# Changing a minibinder against L-2-amino-thiazoline-4-carboxylic acid hydrolase

The target is L-2-amino-thiazoline-4-carboxylic acid hydrolase from Schaalia: MSAHTNGIGDVPILVKREIEARALAPVYRAIVRELGEERARAILSEAVRELAIAEGAAFADRVDGQTSMRTFIDIQDLWTADNALTHDVLTADDEHYDYKVTHCAYADMYERLGLRDLGTILSCQRDYEFIEGYDDDIVLDRSPSIMMGNDHCLFRYRLRSDDGDAESTTEAD

The starting minibinder: MESIEEKLEEKIEEFFEKFPKRSELGEDVKEEMKEILEEFINSEGYSYFLFDKIITIFKQLAKVFERERERERERER

Co-folded model of the target and the binder:
């Protein structure tokens, strides 16, 4: 089983997120000093959102826009590489992809850096935004989450249906 | 033939030339961005490719900030 590369070859996504966090944190703090935390968080969140949507679209382009639940499942080990996530796949078929994460090294990394309070912006929100850019017919519902203080994350991806996407478009994490 | 460091420093200069000059938020923020980018150039880092990723993130932050400034002006009219 071959996974798609993440486009930069040697660098695991966990390492990439740490580099991003180390670069963004001091810039974010400078914005907080100028505008206050509420507006600084909104600016950071909007920037991350747009980048994540674009990244999802870039991955979709690697299959010429011919995306599906199967193509999405095929790339997921890029995020789990090097034990970045300890997870159990519950369902994986053409219409549903559900898994439970019991350990998240991203959360540990943000904690180690003193940036846990930004972890939902720097990482968790991207899951919703990535899928938005990747395939408009796939929706995510993730609740609960480790970053928000629970003992696991439950990811539930499904194909869009009548009213079925209401929960996946919120940034309630 | 330019070194990779020279190419990256040119990208830093180009980025800051395009940043809106009247952005008062920009001085402290711009200094932080510059220091981070220069630190990355001087390390063995994760390659020139990762440097482009950081530049892209900083460009996105600047773009969102400019948009917020425009929204504020529109609300005041």

Nothing here is measured in a lab: the structures and the effect of each change are all computed predictions.

## Step 1: I54F

Grafting I54F onto the starting design is predicted to loosen its grip greatly. Binder I54, on helix 3, rests against target I19 and A23. The variant has no reliable pose, so we can only infer that a ring is too bulky for this close approach between helices. The starting design remains the current lead.

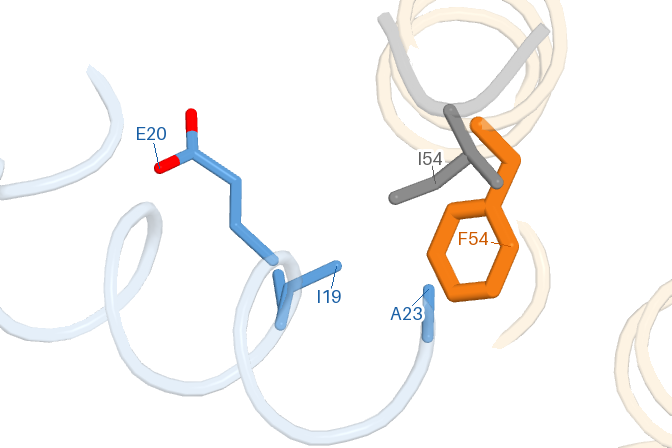
I54F beside target I19, E20 and A23, with the old side chain gray, the new one orange and target residues blue. Dashes in these pictures mark polar contacts in a single prediction; some don't hold up in repeat predictions, and the text doesn't count them.

## Step 2: I57A/F58L

With I57A/F58L, the binder is expected to bind less avidly than the current lead. On helix 3, I57 touches target E20, L24 and L51, while F58 covers target A23 and V27. Shrinking both probably underfills the interface, but no dependable pose emerges, and neither change can be blamed individually. Both are dropped.

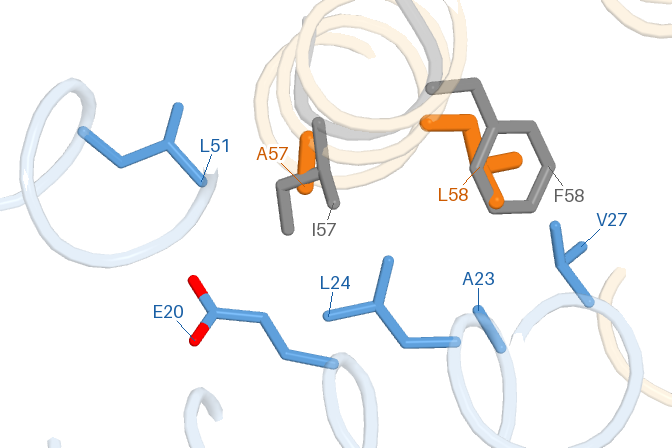
I57A/F58L with target E20, A23, L24, V27 and L51.

## Step 3: I57N

Taken alone, the I57N variant is predicted to bind more tightly than the current lead. Of the isoleucine's partners, asparagine keeps only target L24. Binder F58 now reaches that leucine too, while binder Q60 stops packing against target E50. A compact polar residue may suit the neighborhood of acidic target E20 and let the adjacent ring settle, although it forms no hydrogen bond to the target. I57N is carried forward.

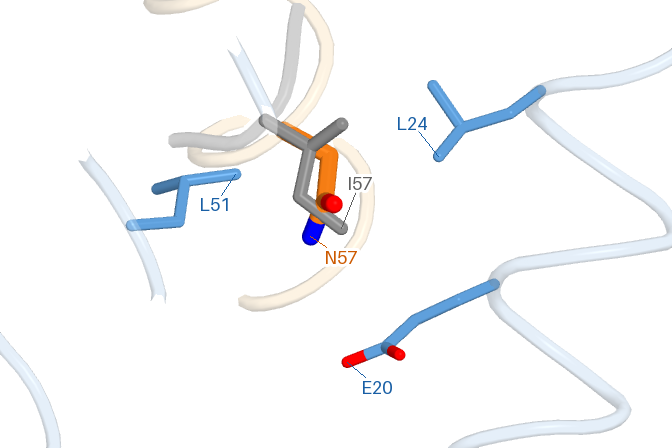
I57N with target E20, L24 and L51.

## Step 4: D28Y/V64I

Adding D28Y/V64I to the current lead sharply weakens its modelled grip. In the lead, D28 on helix 2 forms a salt bridge with target R33, and V64 on helix 3 nestles among target I43, E46 and A47. The lost charge or the extra bulk could be responsible; the variant cannot be placed well enough to tell. Neither is kept.

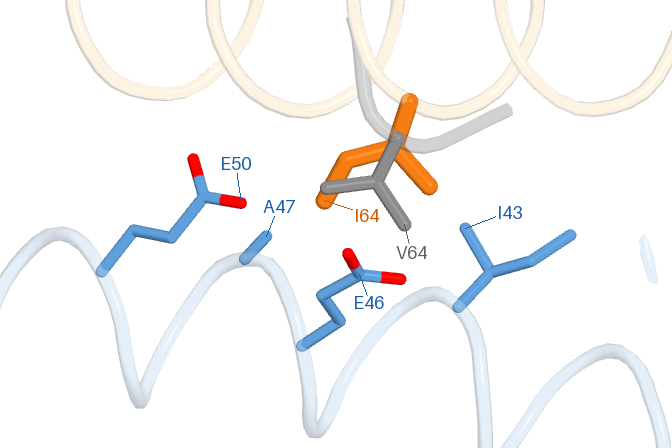
V64I with target I43, E46, A47 and E50.

## Step 5: K53N/F65V

With K53N/F65V, the binder is predicted to bind more avidly. On helix 3, K53 only grazes target E20, whereas asparagine hydrogen-bonds to it and lies against target K16. A neutral amide plausibly fits between those opposite charges better than another lysine. Further along, binder F65 spans target I31, L35 and I43, and valine retains only the last. The new bond may outweigh that lost packing, but the changes are not tested separately. Both join the current lead.

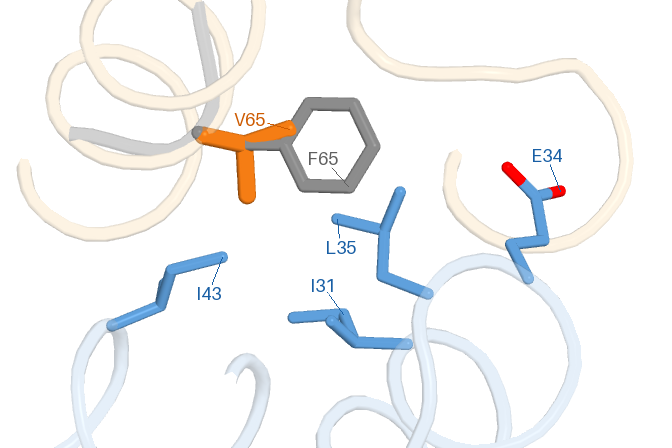
F65V with target I31, E34, L35 and I43.

## Step 6: V29L/F58Q/R69Y

The V29L/F58Q/R69Y variant is expected to bind far less tightly than the current lead. On helix 2, V29 contacts target A30 and I31; leucine keeps only the latter. Binder F58 covers target A23, L24 and V27, which glutamine trades for a hydrogen bond to the A23 backbone. On helix 3, R69 gives up a salt bridge with target E34, and tyrosine merely brushes target L35. An amide is probably a poor substitute for a ring on that hydrophobic patch, though any of the three could contribute. All are discarded.

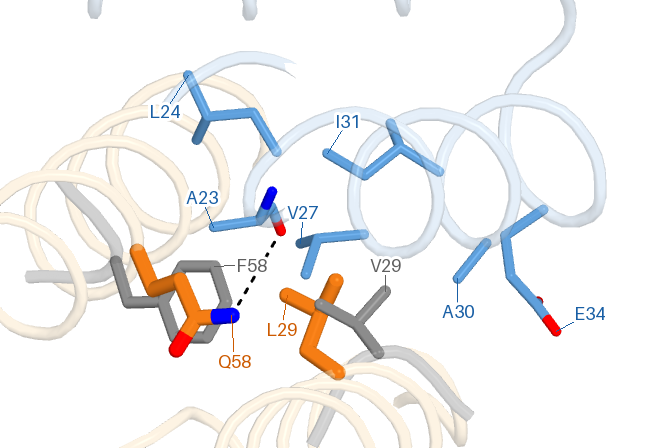
V29L/F58Q with target A23, L24, V27, A30, I31 and E34.

## Step 7: E68M

Putting E68M into the current lead loosens its predicted grip. Late in helix 3, E68 touches target I43, and methionine adds target L35 and R39. But the pose shifts: binder V29 leaves target A30 and I31 for P26, and binder E32 loses target V27. The local gain seems to come at the cost of helix 2's seating, and E68 stays.

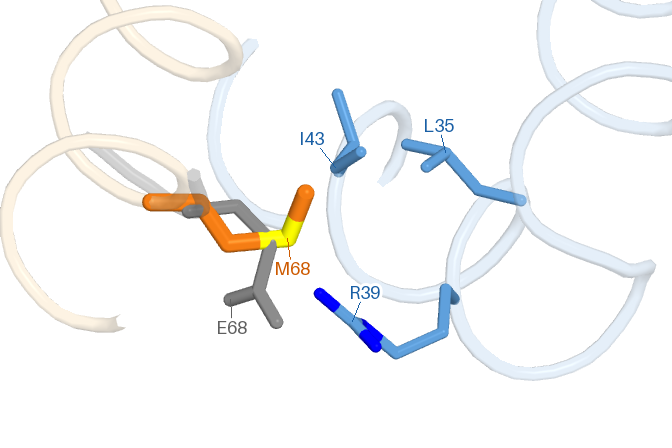
E68M with target L35, R39 and I43.

## Step 8: F58Q/R67F

With F58Q/R67F, computed binding is much weaker than for the current lead. These helix 3 changes remove the ring lying on target A23, L24 and V27 and the arginine's salt bridges to target E46 and E50. No trustworthy pose results. Suspicion again falls on F58Q, though it is not isolated here either. The pair is set aside.

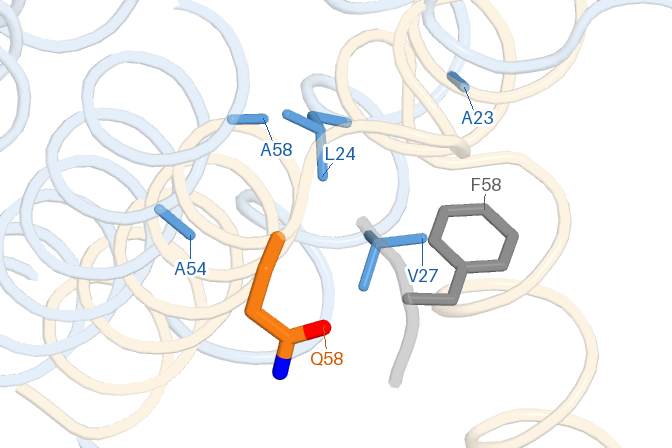
F58Q, with the variant laid onto the earlier design's pose, beside target A23, L24, V27, A54 and A58.

## Step 9: I36K/R67N/E68P

Taken as a whole, the I36K/R67N/E68P variant is predicted to bind far less tightly than the current lead. On helix 2, I36 sits against target A23 and P26, a nonpolar spot with little to offer a lysine. The other changes remove binder R67's salt bridges and put a proline, likely to distort helix 3, where E68 meets target I43. Without a settled pose, these remain possible causes only. None is retained.

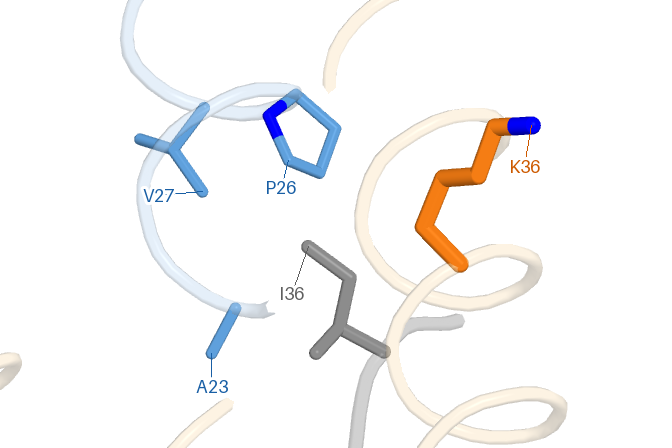
I36K with target A23, P26 and V27.

## Step 10: E32R/D52Q/R71K

Grafting E32R/D52Q/R71K onto the current lead leaves its modelled grip about the same. On helix 2, E32 leans on target V27, and arginine on both P26 and V27, suggesting that the aliphatic stem matters more than the charge. Binder position 52 has no steady target contact either way, and R71K loses a salt bridge to target E46. These positions look tolerant, unless their effects cancel. The lead is unchanged.

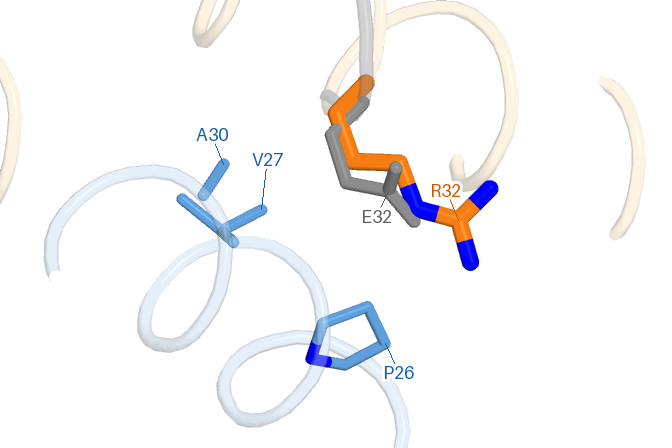
E32R with target P26, V27 and A30.

## Step 11: I36N

With I36N, the binder is expected to bind less avidly than the current lead. Isoleucine's packing against target A23 and P26 gives way to hydrogen bonds and contact with target R22. The pose moves, taking binder V29 off target A30 and I31. As with lysine, a polar side chain seems unable to replace the hydrophobic contact that positions helix 2. I36 stays.

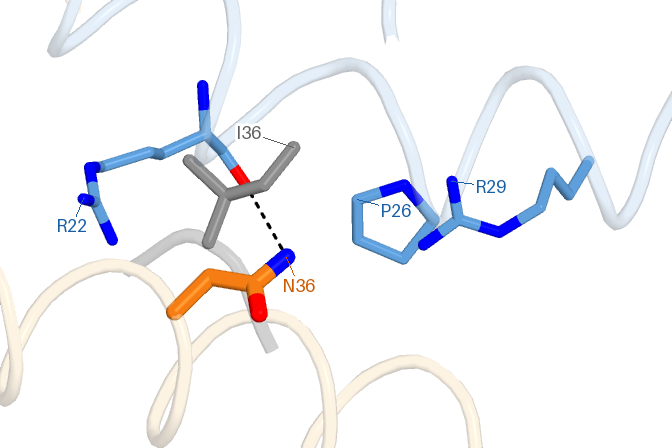
I36N, with the old binder laid onto the new pose, beside target R22, P26 and R29.

## Step 12: F49D/V65Y/R69M

The F49D/V65Y/R69M variant is predicted to bind about as tightly as the current lead. Early in helix 3, F49 contacts target V11 and K16, whereas aspartate meets target I8. Binder Y65 keeps valine's contact with target I43, adds L35 and hydrogen-bonds to E34. That may compensate for R69M, which swaps the salt bridge to target E34 for packing against L35. The changes are not carried forward.

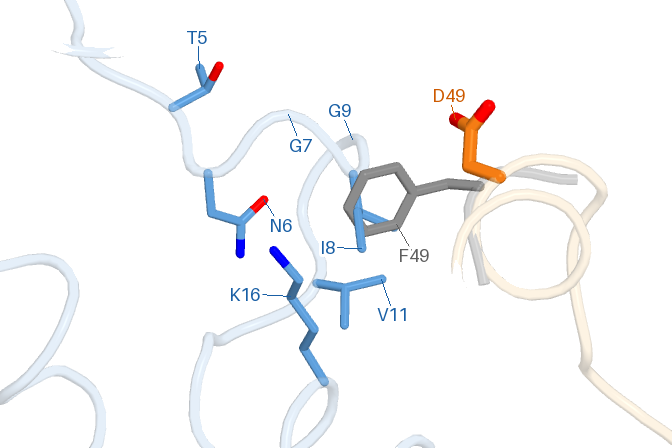
F49D with target T5, N6, G7, I8, G9, V11 and K16.

## Step 13: V29Q/F40N/R69Y

Adding V29Q/F40N/R69Y to the current lead weakens its computed grip. Binder Q29 abandons target A30 and I31 and only skims P26. On helix 2, N40 sits against target I19, which phenylalanine hardly reached, while binder Y69 exchanges the salt bridge to target E34 for contact with L35. Binder I36 also loses target P26, and binder F58 loses target V27, so disturbed central packing may explain the decline. All three are dropped.

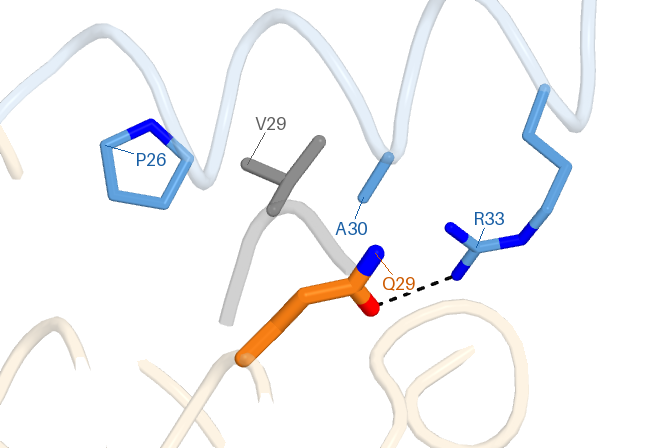
V29Q, with the old binder laid onto the new pose, beside target P26, A30 and R33.

## Step 14: V29T/L50E/R67E

With V29T/L50E/R67E, the binder is predicted to bind far more avidly. Threonine is about valine's size but carries a hydroxyl, and binder T29 trades packing against target A30 and I31 for side-chain and backbone hydrogen bonds to target E34. The start of helix 2, with its free backbone amides, is a natural home for that carboxylate. In the preceding loop, binder E24 gains a salt bridge to target R39, and binder L25 reaches target I31.

On helix 3, E50 keeps leucine's contact with target I19 and adds target V11. R67E replaces salt bridges to target E46 and E50 with a like charge near the latter, so its contacts do not explain the gain. The network around target E34 is an appealing explanation, but no change is isolated. All three enter the current lead.

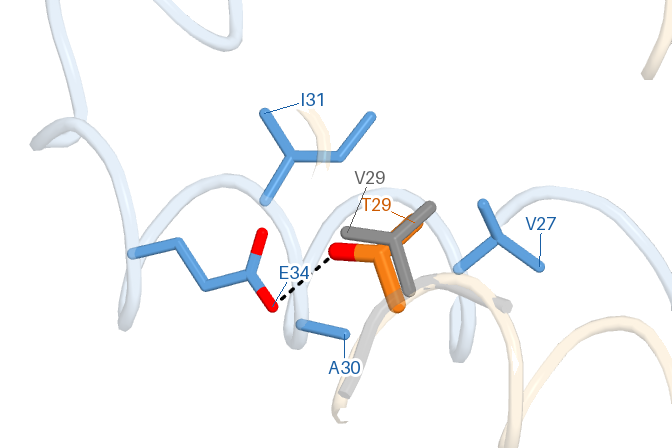
V29T with target V27, A30, I31 and E34.

## Step 15: T56E

Taken alone, the T56E variant is expected to bind far less tightly than the current lead. Either side chain at this helix 3 position only just reaches target L51, so local contacts do not account for the loss. Elsewhere, binder E24 loses its salt bridge to target R39, and binder L61 moves from target A47 toward V27 and I31, hinting at a wider rearrangement. T56 stays.

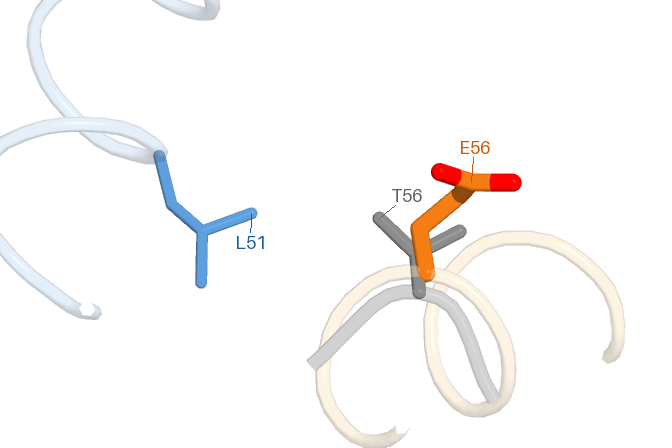
T56E with target L51.

## The final design: V29T/L50E/K53N/I57N/F65V/R67E

The best design comes from step 14 and is predicted to bind far more tightly than the start: MESIEEKLEEKIEEFFEKFPKRSELGEDTKEEMKEILEEFINSEGYSYFEFDNIITNFKQLAKVVEEERERERERER

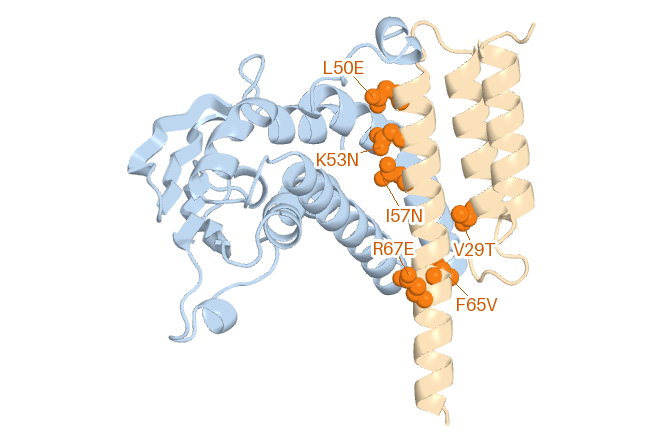
The whole final complex, with the target pale blue, the binder pale orange and side chains that differ from the start as orange spheres.

## What this target wants

The predictions favor a hydrophobic center, with binder I36, I54 and F58 covering target I19, A23, L24, P26 and V27, and binder L61, V64 and V65 against the patch formed by target I43, L44 and A47.

Around it they favor compact polar side chains: asparagine at binder position 57, the only gain traced to a single change; asparagine at 53, bonded to target E20; and threonine at 29, bonded to target E34, with binder E24 nearby pairing with target R39. Glutamates at binder positions 50 and 67 are accommodated, though their own contributions are unknown, and the original salt bridges from binder R67 and R71 appear dispensable.

The predictions argue against phenylalanine at binder position 54, a polar residue at 36, glutamate at 56 and methionine at 68. From combined changes only, they also disfavor replacing binder F58, enlarging position 29 or putting proline in helix 3. Extra local contacts are not favored when they pull helix 2 out of place.